# A minibinder against a MazF-family toxin, side chain by side chain

We began with a 90-residue, three-helix minibinder lying against its target, a MazF-family toxin from a Bacteroidota toxin-antitoxin system. All structures here were predicted, and effects on binding were judged from those models rather than measured.

The target's sequence: MKCRQGDIIEINFHFPDVGFKPHFAIVVSNDELQEIEGYIYVVLISSKQHNPEYSYTLTKEMTSYNFDKQSYVKCQILELSTSRDIIKRVGSIKRTYLLEIQQKIIQSIF

The starting binder's sequence: GVEEEKADIAAEEAGESPAERARYDRLKKENEEMLEEKAKQLQARLRELQAAVASGSSGGAAEQLQENKEKIKLYELVVYYIPGPEVPDQ

This is the structural model for those sequences.
Amino acid sequence: MKCRQGDIIEINFHFPDVGFKPHFAIVVSNDELQEIEGYIYVVLISSKQHNPEYSYTLTKEMTSYNFDKQSYVKCQILELSTSRDIIKRVGSIKRTYLLEIQQKIIQSIF
Amino acid sequence: GVEEEKADIAAEEAGESPAERARYDRLKKENEEMLEEKAKQLQARLRELQAAVASGSSGGAAEQLQENKEKIKLYELVVYYIPGPEVPDQ
């Protein structure tokens, strides 16, 4: 399945010791990576605020998808995934907030 | 100027307000500055660790050097493949 930078997706994500499970994520990589390699970089979305200094709080104005619970982007959990593992696209995040997330990814990892 | 007008057109097409566009431009500049500083920090640390390994003066330096090299590799991938979202003709 093809997706775009800023898409909110449900993806079959590999969790250590658990295996693959569906999980919400944001596609943060550019379209070139997917077009050439079939890979995407994603950051996970969780309803749990573990490690709040690395979490970006989502609000309803930021996205076209309404999460059932208060949700957070886990900016320290940047993963390289295959676009073949995408289950579905559920919405997108506005580019200004995506830029804040990308900035927080840099601050969280480096 | 022309770049400001192009950014305004792109924001209007995306349904963004002028305030959202201005915030985006400020954040993009802050991001560029942060990336330059992080790159400098990673390279300075690399040089420090290479010297420590070459001198044999510090236990754990080789492990720290490998960690720093992996961090630099990830940083280069992130800068290339995870750019801020494009504004048409920016």

The binder's second helix ran along the target's C-terminal stretch, from Arg95 to Phe110. Its third helix gathered Leu74, Tyr75 and Val78 around target Phe110, then set Tyr80 and Tyr81 beside target Asn30, and Ile82 against target Val28, Tyr41 and Leu78. The binder's tail reached back toward target Arg95.

Each variant carried mutations in the binder and was compared with the incumbent, the best design up to that point.

## The end of the third helix and the tail

The first mutation was Y80G. Binder Tyr80 had hydrogen-bonded to target Glu32 and, through its backbone, to target Asn30. The variant underperformed in silico. Gly80 kept only the backbone bond, the pose shifted, and binder Tyr81 and Ile82 came away from target Tyr41. Glycine's flexibility probably loosened this end of the helix.

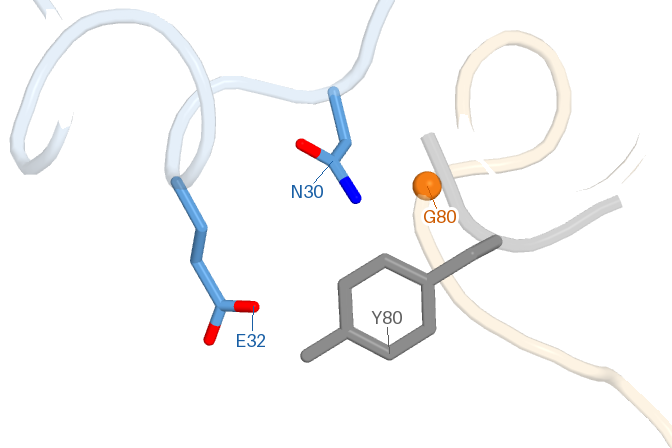
Y80G beside target Asn30 and Glu32, with the old side chain in gray, the new one in orange and target residues in blue. The close-ups each come from a single predicted structure, whose polar contacts are dashed; the description keeps to bonds found in a majority of the models.

Next door, Y81Q replaced a ring that had rested on target Leu33 and Tyr41, at a position bonded backbone to backbone with target Asn30. This was computed to be unfavorable. Glutamine preserved the bond and the Leu33 contact but lost Tyr41, suggesting that a slim polar side chain covered this patch less well than a ring.

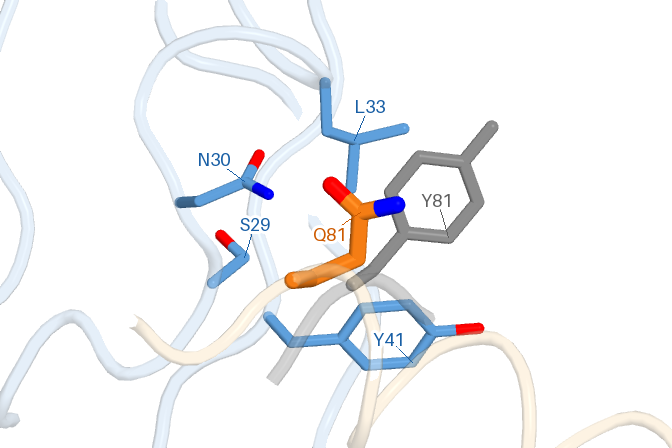
Y81Q with target Ser29, Asn30, Leu33 and Tyr41.

In the tail, P85A removed a proline lying against target Arg95, Leu98 and Leu99. The computed effect was neutral, so the starting design remained the incumbent. Alanine found no lasting partner, but new contacts elsewhere, including binder Asn31 against target Leu99, may have compensated.

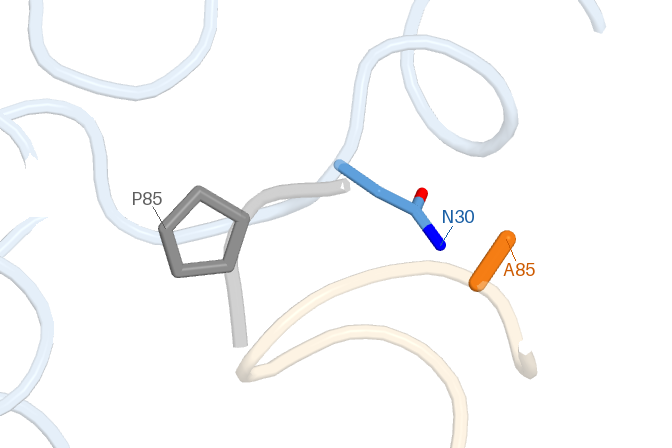
P85A near target Asn30, with the old binder laid onto the new pose.

Then came I82F, where isoleucine had touched target Val28, Tyr41 and Leu78. This variant far outperformed the start in silico and became the incumbent. Phe82 lay against target Val28, Leu78, Gln102 and Ile105, while its backbone hydrogen-bonded to Gln5 and Gln102. The larger ring likely filled this mostly hydrophobic pocket more completely and settled the backbone against its polar rim.

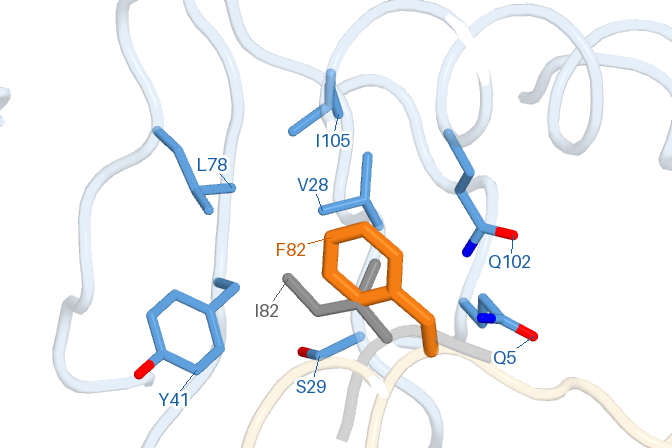
I82F among target Gln5, Val28, Tyr41, Leu78, Gln102 and Ile105.

## Along the target's C-terminal helix

With Phe82 in place, Y75H altered a tyrosine that leaned on target Phe110. The mutation was computed to be favorable and was carried forward. His75 still met Phe110, and binder Leu74 gained a contact with target Tyr41. Perhaps the smaller ring let the helix sit more snugly, though position 75's own contacts did not explain the gain.

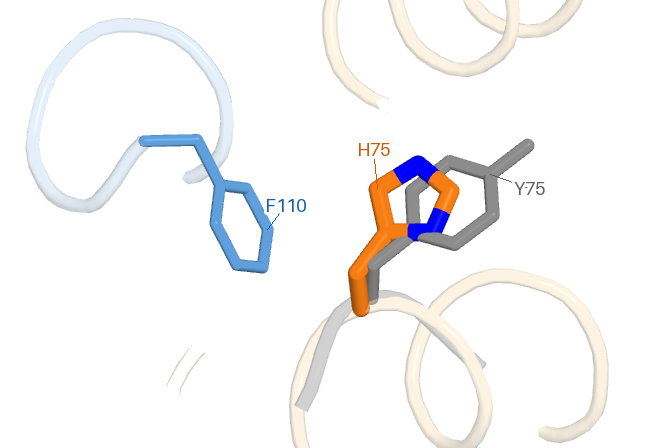
Y75H against target Phe110.

At the other end of that target helix, E16M replaced a loop glutamate that formed a salt bridge with target Arg95. In silico, the variant ran level with the incumbent and was set aside. Methionine only grazed target Thr96, while the binder's first helix picked up hydrogen bonds to target Arg4 and Asp31. The bridge may have been worth little, or those bonds offset its loss.

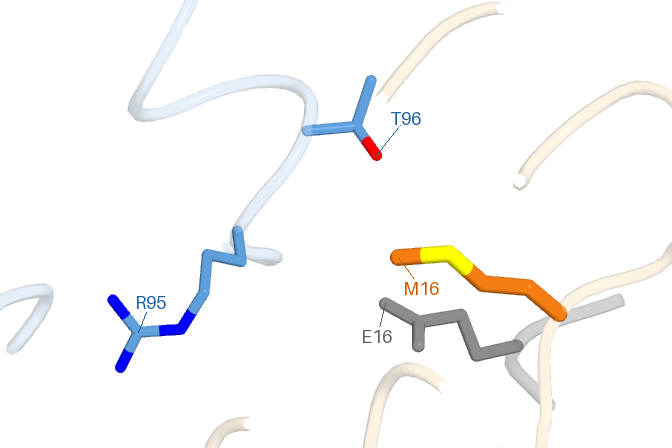
E16M near target Arg95 and Thr96.

Four mutations then arrived together: Y24E, L27W, H75Y and G84T. On the binder's second helix, Tyr24 had covered target Arg95, Thr96 and Leu99, and Leu27 had met target Leu99 and Glu100. Binder His75 had rested on target Phe110, and Gly84 had brushed target Gln5. The combination underperformed badly in silico.

Glu24 gained a salt bridge to target Arg95, Thr84 bonded to target Gln5, and Trp27 and Tyr75 kept their predecessors' partners. However, binder Glu16 lost its Arg95 bridge, and binder Asn31 lost hydrogen bonds to target Leu99 and Gln103. Restoring Tyr75 plausibly contributed, but the blame could not be divided.

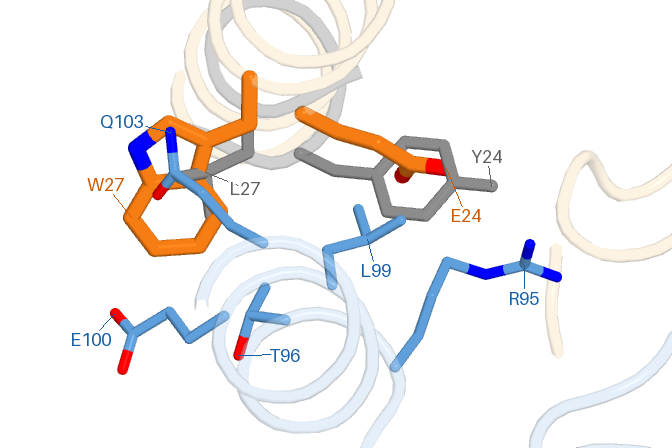
L27W and Y24E with target Arg95, Thr96, Leu99, Glu100 and Gln103.

## Around target Val28 and Tyr41

F82D put aspartate where the binder's ring had nestled among target Val28, Leu78, Gln102 and Ile105. It was computed to be strongly unfavorable. The binder could no longer be placed reliably, so there were no new contacts to interpret. Burying a short, charged side chain among hydrophobic ones was probably too costly.

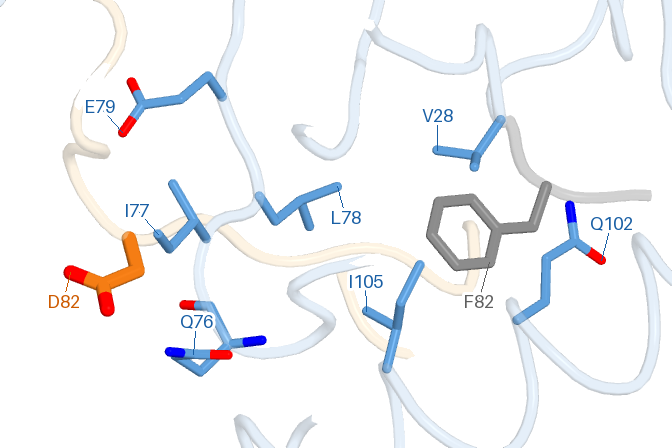
F82D laid onto the earlier design's pose, near target Val28, Leu78, Glu79, Gln102 and Ile105.

L77M changed a third-helix leucine that touched target Tyr41. It made no appreciable difference in silico, and the incumbent stayed. Methionine met the same ring, apparently an adequate hydrophobic substitute, while target Glu32 traded its contacts with binder Tyr80 for one with Tyr81.

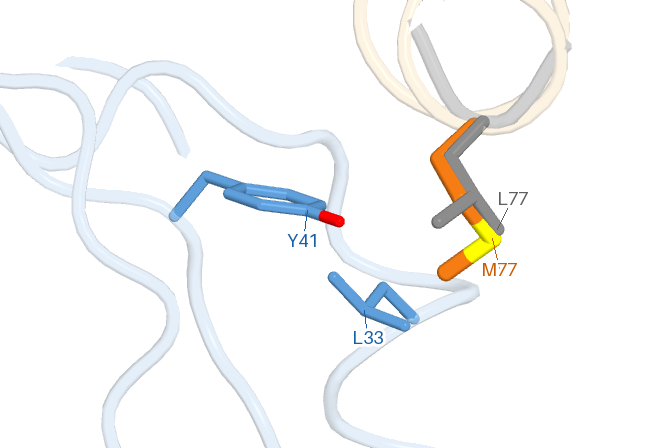
L77M beside target Leu33 and Tyr41.

## Across the binder's second and third helices

The next variant combined E16M, M34L, K71L and Y80K. Binder Glu16 had paired with target Arg95, and Met34 had spanned target Gln103, Ile106 and Gln107. Binder Lys71 had skimmed target Ile109 and Phe110, while Tyr80 had bonded to target Asn30 and Glu32. Together they outperformed the incumbent in silico, and all four were kept.

Leu71 now packed against target Phe110, Leu34 held only Ile106, Lys80 retained the backbone bond to Asn30, and Met16 hardly reached Thr96. Binder Glu5 also gained contacts with target Arg4, Asn30 and Asp31. Better hydrophobic cover for Phe110 was one plausible reason, but only E16M had been tried alone, with neutral effect, so no single mutation could take the credit.

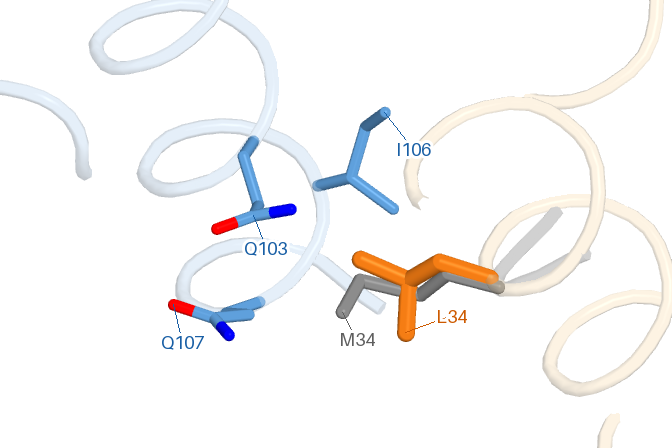
M34L with target Gln103, Ile106 and Gln107.

On this background, F82Q exchanged the ring contacting target Val28, Leu78, Gln102 and Ile105 for an uncharged amide. The exchange was computed to be unfavorable. Gln82 made only glancing contacts, and the backbone bonds to target Gln5 and Gln102 disappeared. The pocket seemed to prefer hydrophobic bulk even when the alternative carried no charge.

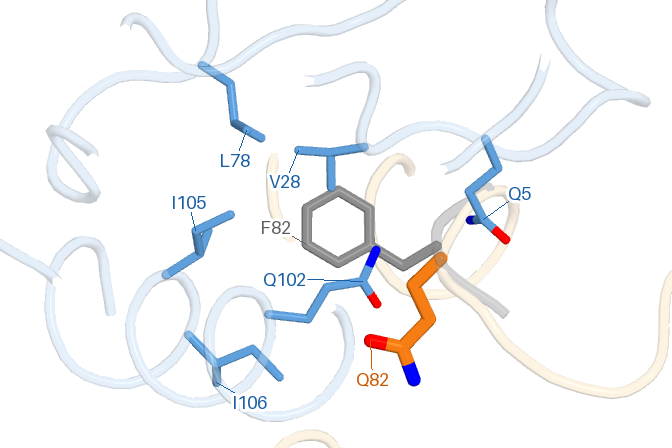
F82Q among target Gln5, Val28, Leu78, Gln102, Ile105 and Ile106.

On the second helix, R23K replaced an arginine that touched target Thr96 and formed a salt bridge with Glu100. The variant roughly matched the incumbent in silico and was not adopted. Lysine reproduced both interactions, so either positive side chain appeared to serve.

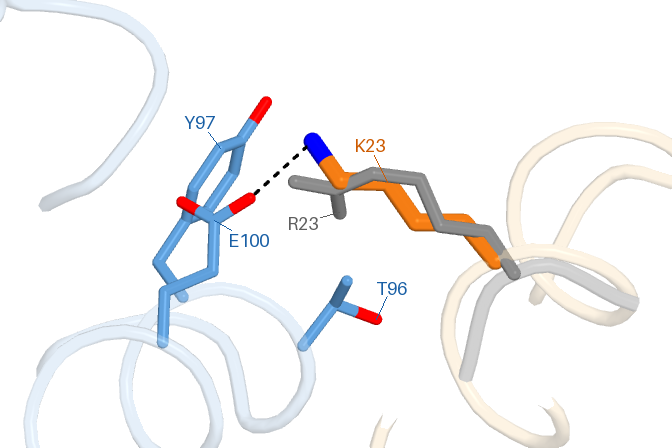
R23K with target Thr96, Tyr97 and Glu100.

L77M then returned on the newer incumbent, where binder Leu77 still lay against target Tyr41. Once more it was computed to be neutral, and leucine stayed. Methionine held the same contact, suggesting some tolerance for side-chain shape here.

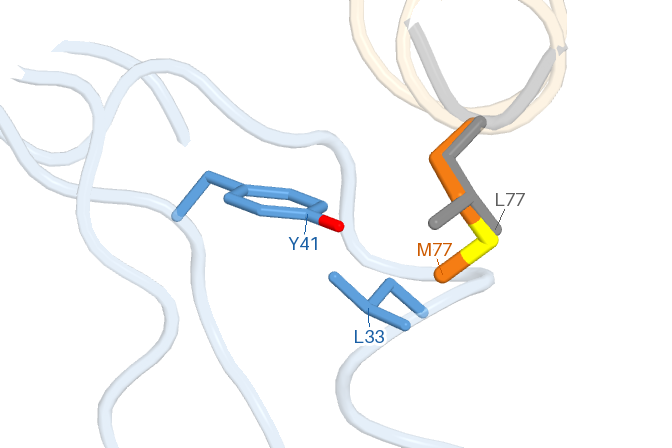
L77M in this later variant, beside target Leu33 and Tyr41.

E20Q took the charge off a second-helix glutamate that scarcely reached target Thr96. Performance in silico was essentially unchanged, as was the incumbent. Glutamine had no consistent target contact, and there was probably little to lose at such a peripheral position.

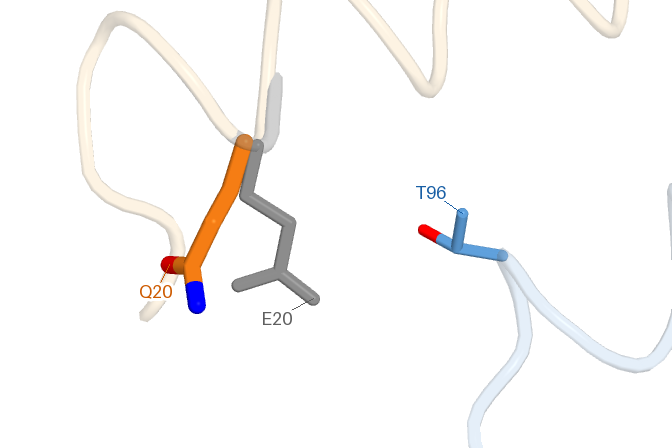
E20Q near target Thr96.

## From target Phe110 to Leu78 and the interface edges

V78W introduced a large ring where the binder's valine had touched target Phe110. This variant underperformed in silico. Tryptophan reached target Leu78, Gln102, Ile105, Ile106 and Phe110, yet binder Leu77 lost its packing against target Tyr41, as did binder Tyr81 against target Asn30. The added bulk may have displaced its neighbors, a reminder that more contacts at one residue need not improve the whole interface.

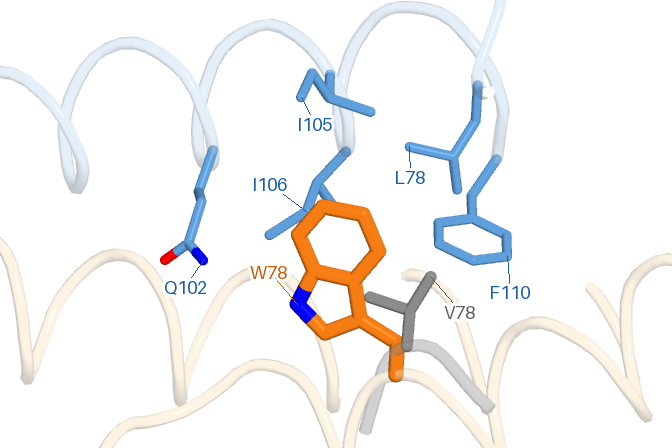
V78W among target Leu78, Gln102, Ile105, Ile106 and Phe110.

Another variant grouped E5I, E20D, L27M and F82W. Binder Glu5 had engaged target Arg4, Asn30 and the like-charged Asp31, and Glu20 had grazed target Thr96. Binder Leu27 had met target Leu99 and Glu100, while Phe82 had occupied the pocket at target Val28 and Leu78. The set was computed to be unfavorable.

Ile5 kept only packing against target Asp31, losing a hydrogen bond, and Asp20 stayed marginal. Met27 added target Gln103, and Trp82 added target Ser29 and Tyr41. Lost polar contacts or a crowded pocket could have been responsible, but this variant could not separate them.

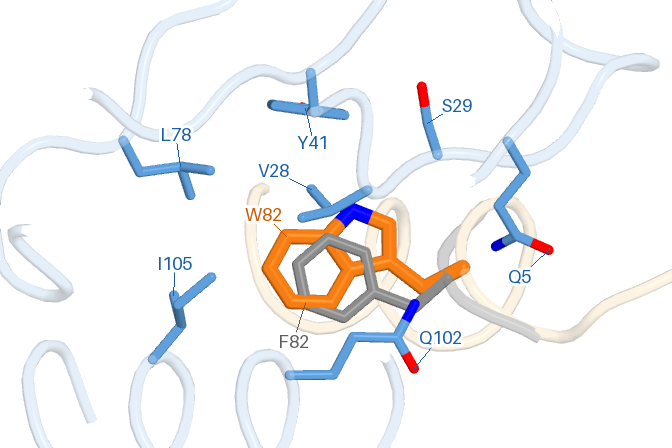
F82W among target Val28, Ser29, Tyr41, Leu78, Gln102 and Ile105.

H75K revisited the binder histidine resting on target Phe110. In silico, it underperformed by a wide margin. Lysine still touched Phe110, but on the binder's first helix Glu5 lost packing with target Arg4 and Asn30, and Asp8 lost its salt bridge to Arg4. A compact ring seemed to suit this position better than a larger ring or a long cation, although local contacts left the size of the drop unexplained.

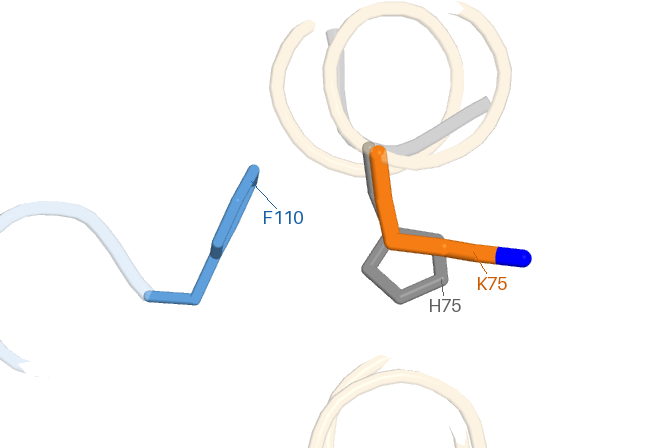
H75K against target Phe110.

Y24L replaced the second-helix tyrosine lying over target Arg95 and Leu99. The mutation was computed to be neither favorable nor unfavorable, and the incumbent stood. Leucine kept both partners and added target Thr96, while binder Glu13 gained a salt bridge to Arg95. Hydrophobic contact apparently sufficed without a ring.

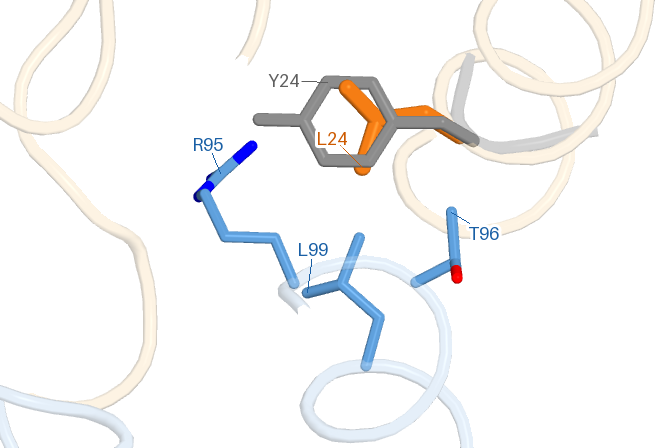
Y24L with target Arg95, Thr96 and Leu99.

## The interface as a whole

The best design overall carried I82F, Y75H, and the group of E16M, M34L, K71L and Y80K. It far outperformed the start in silico, and its interface was predicted with confidence.

Its sequence: GVEEEKADIAAEEAGMSPAERARYDRLKKENEELLEEKAKQLQARLRELQAAVASGSSGGAAEQLQENKELIKLHELVVKYFPGPEVPDQ

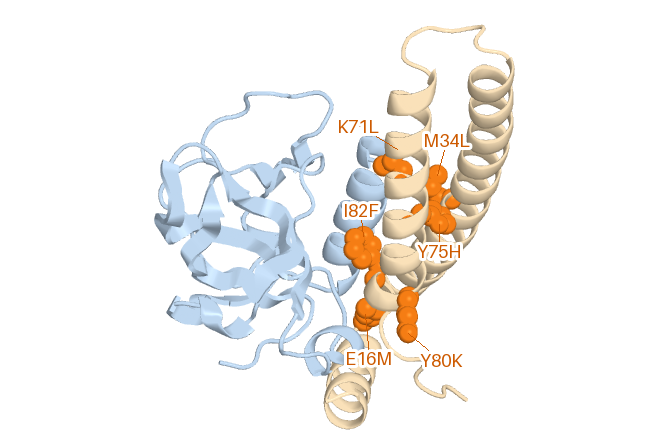
The final complex, with the target in pale blue, the binder in pale orange and side chains that differ from the start as orange spheres.

So what did this target want from a binder? Above all, the predictions favored phenylalanine at binder position 82, seated among target Val28, Leu78 and Ile105, with its backbone bonded to Gln5 and Gln102. Around target Phe110, they favored histidine at 75 and a small hydrophobic residue at 78, accompanied in the best design by leucines at 71 and 74. Beside target Asn30 and Leu33, they preferred tyrosine to glutamine at 81.

Other binder positions were more forgiving, accepting arginine or lysine at 23, tyrosine or leucine at 24, and leucine or methionine at 77. The predictions argued against glycine at 80, tryptophan at 78 and glutamine at 82, and most strongly against lysine at 75 and aspartate at 82.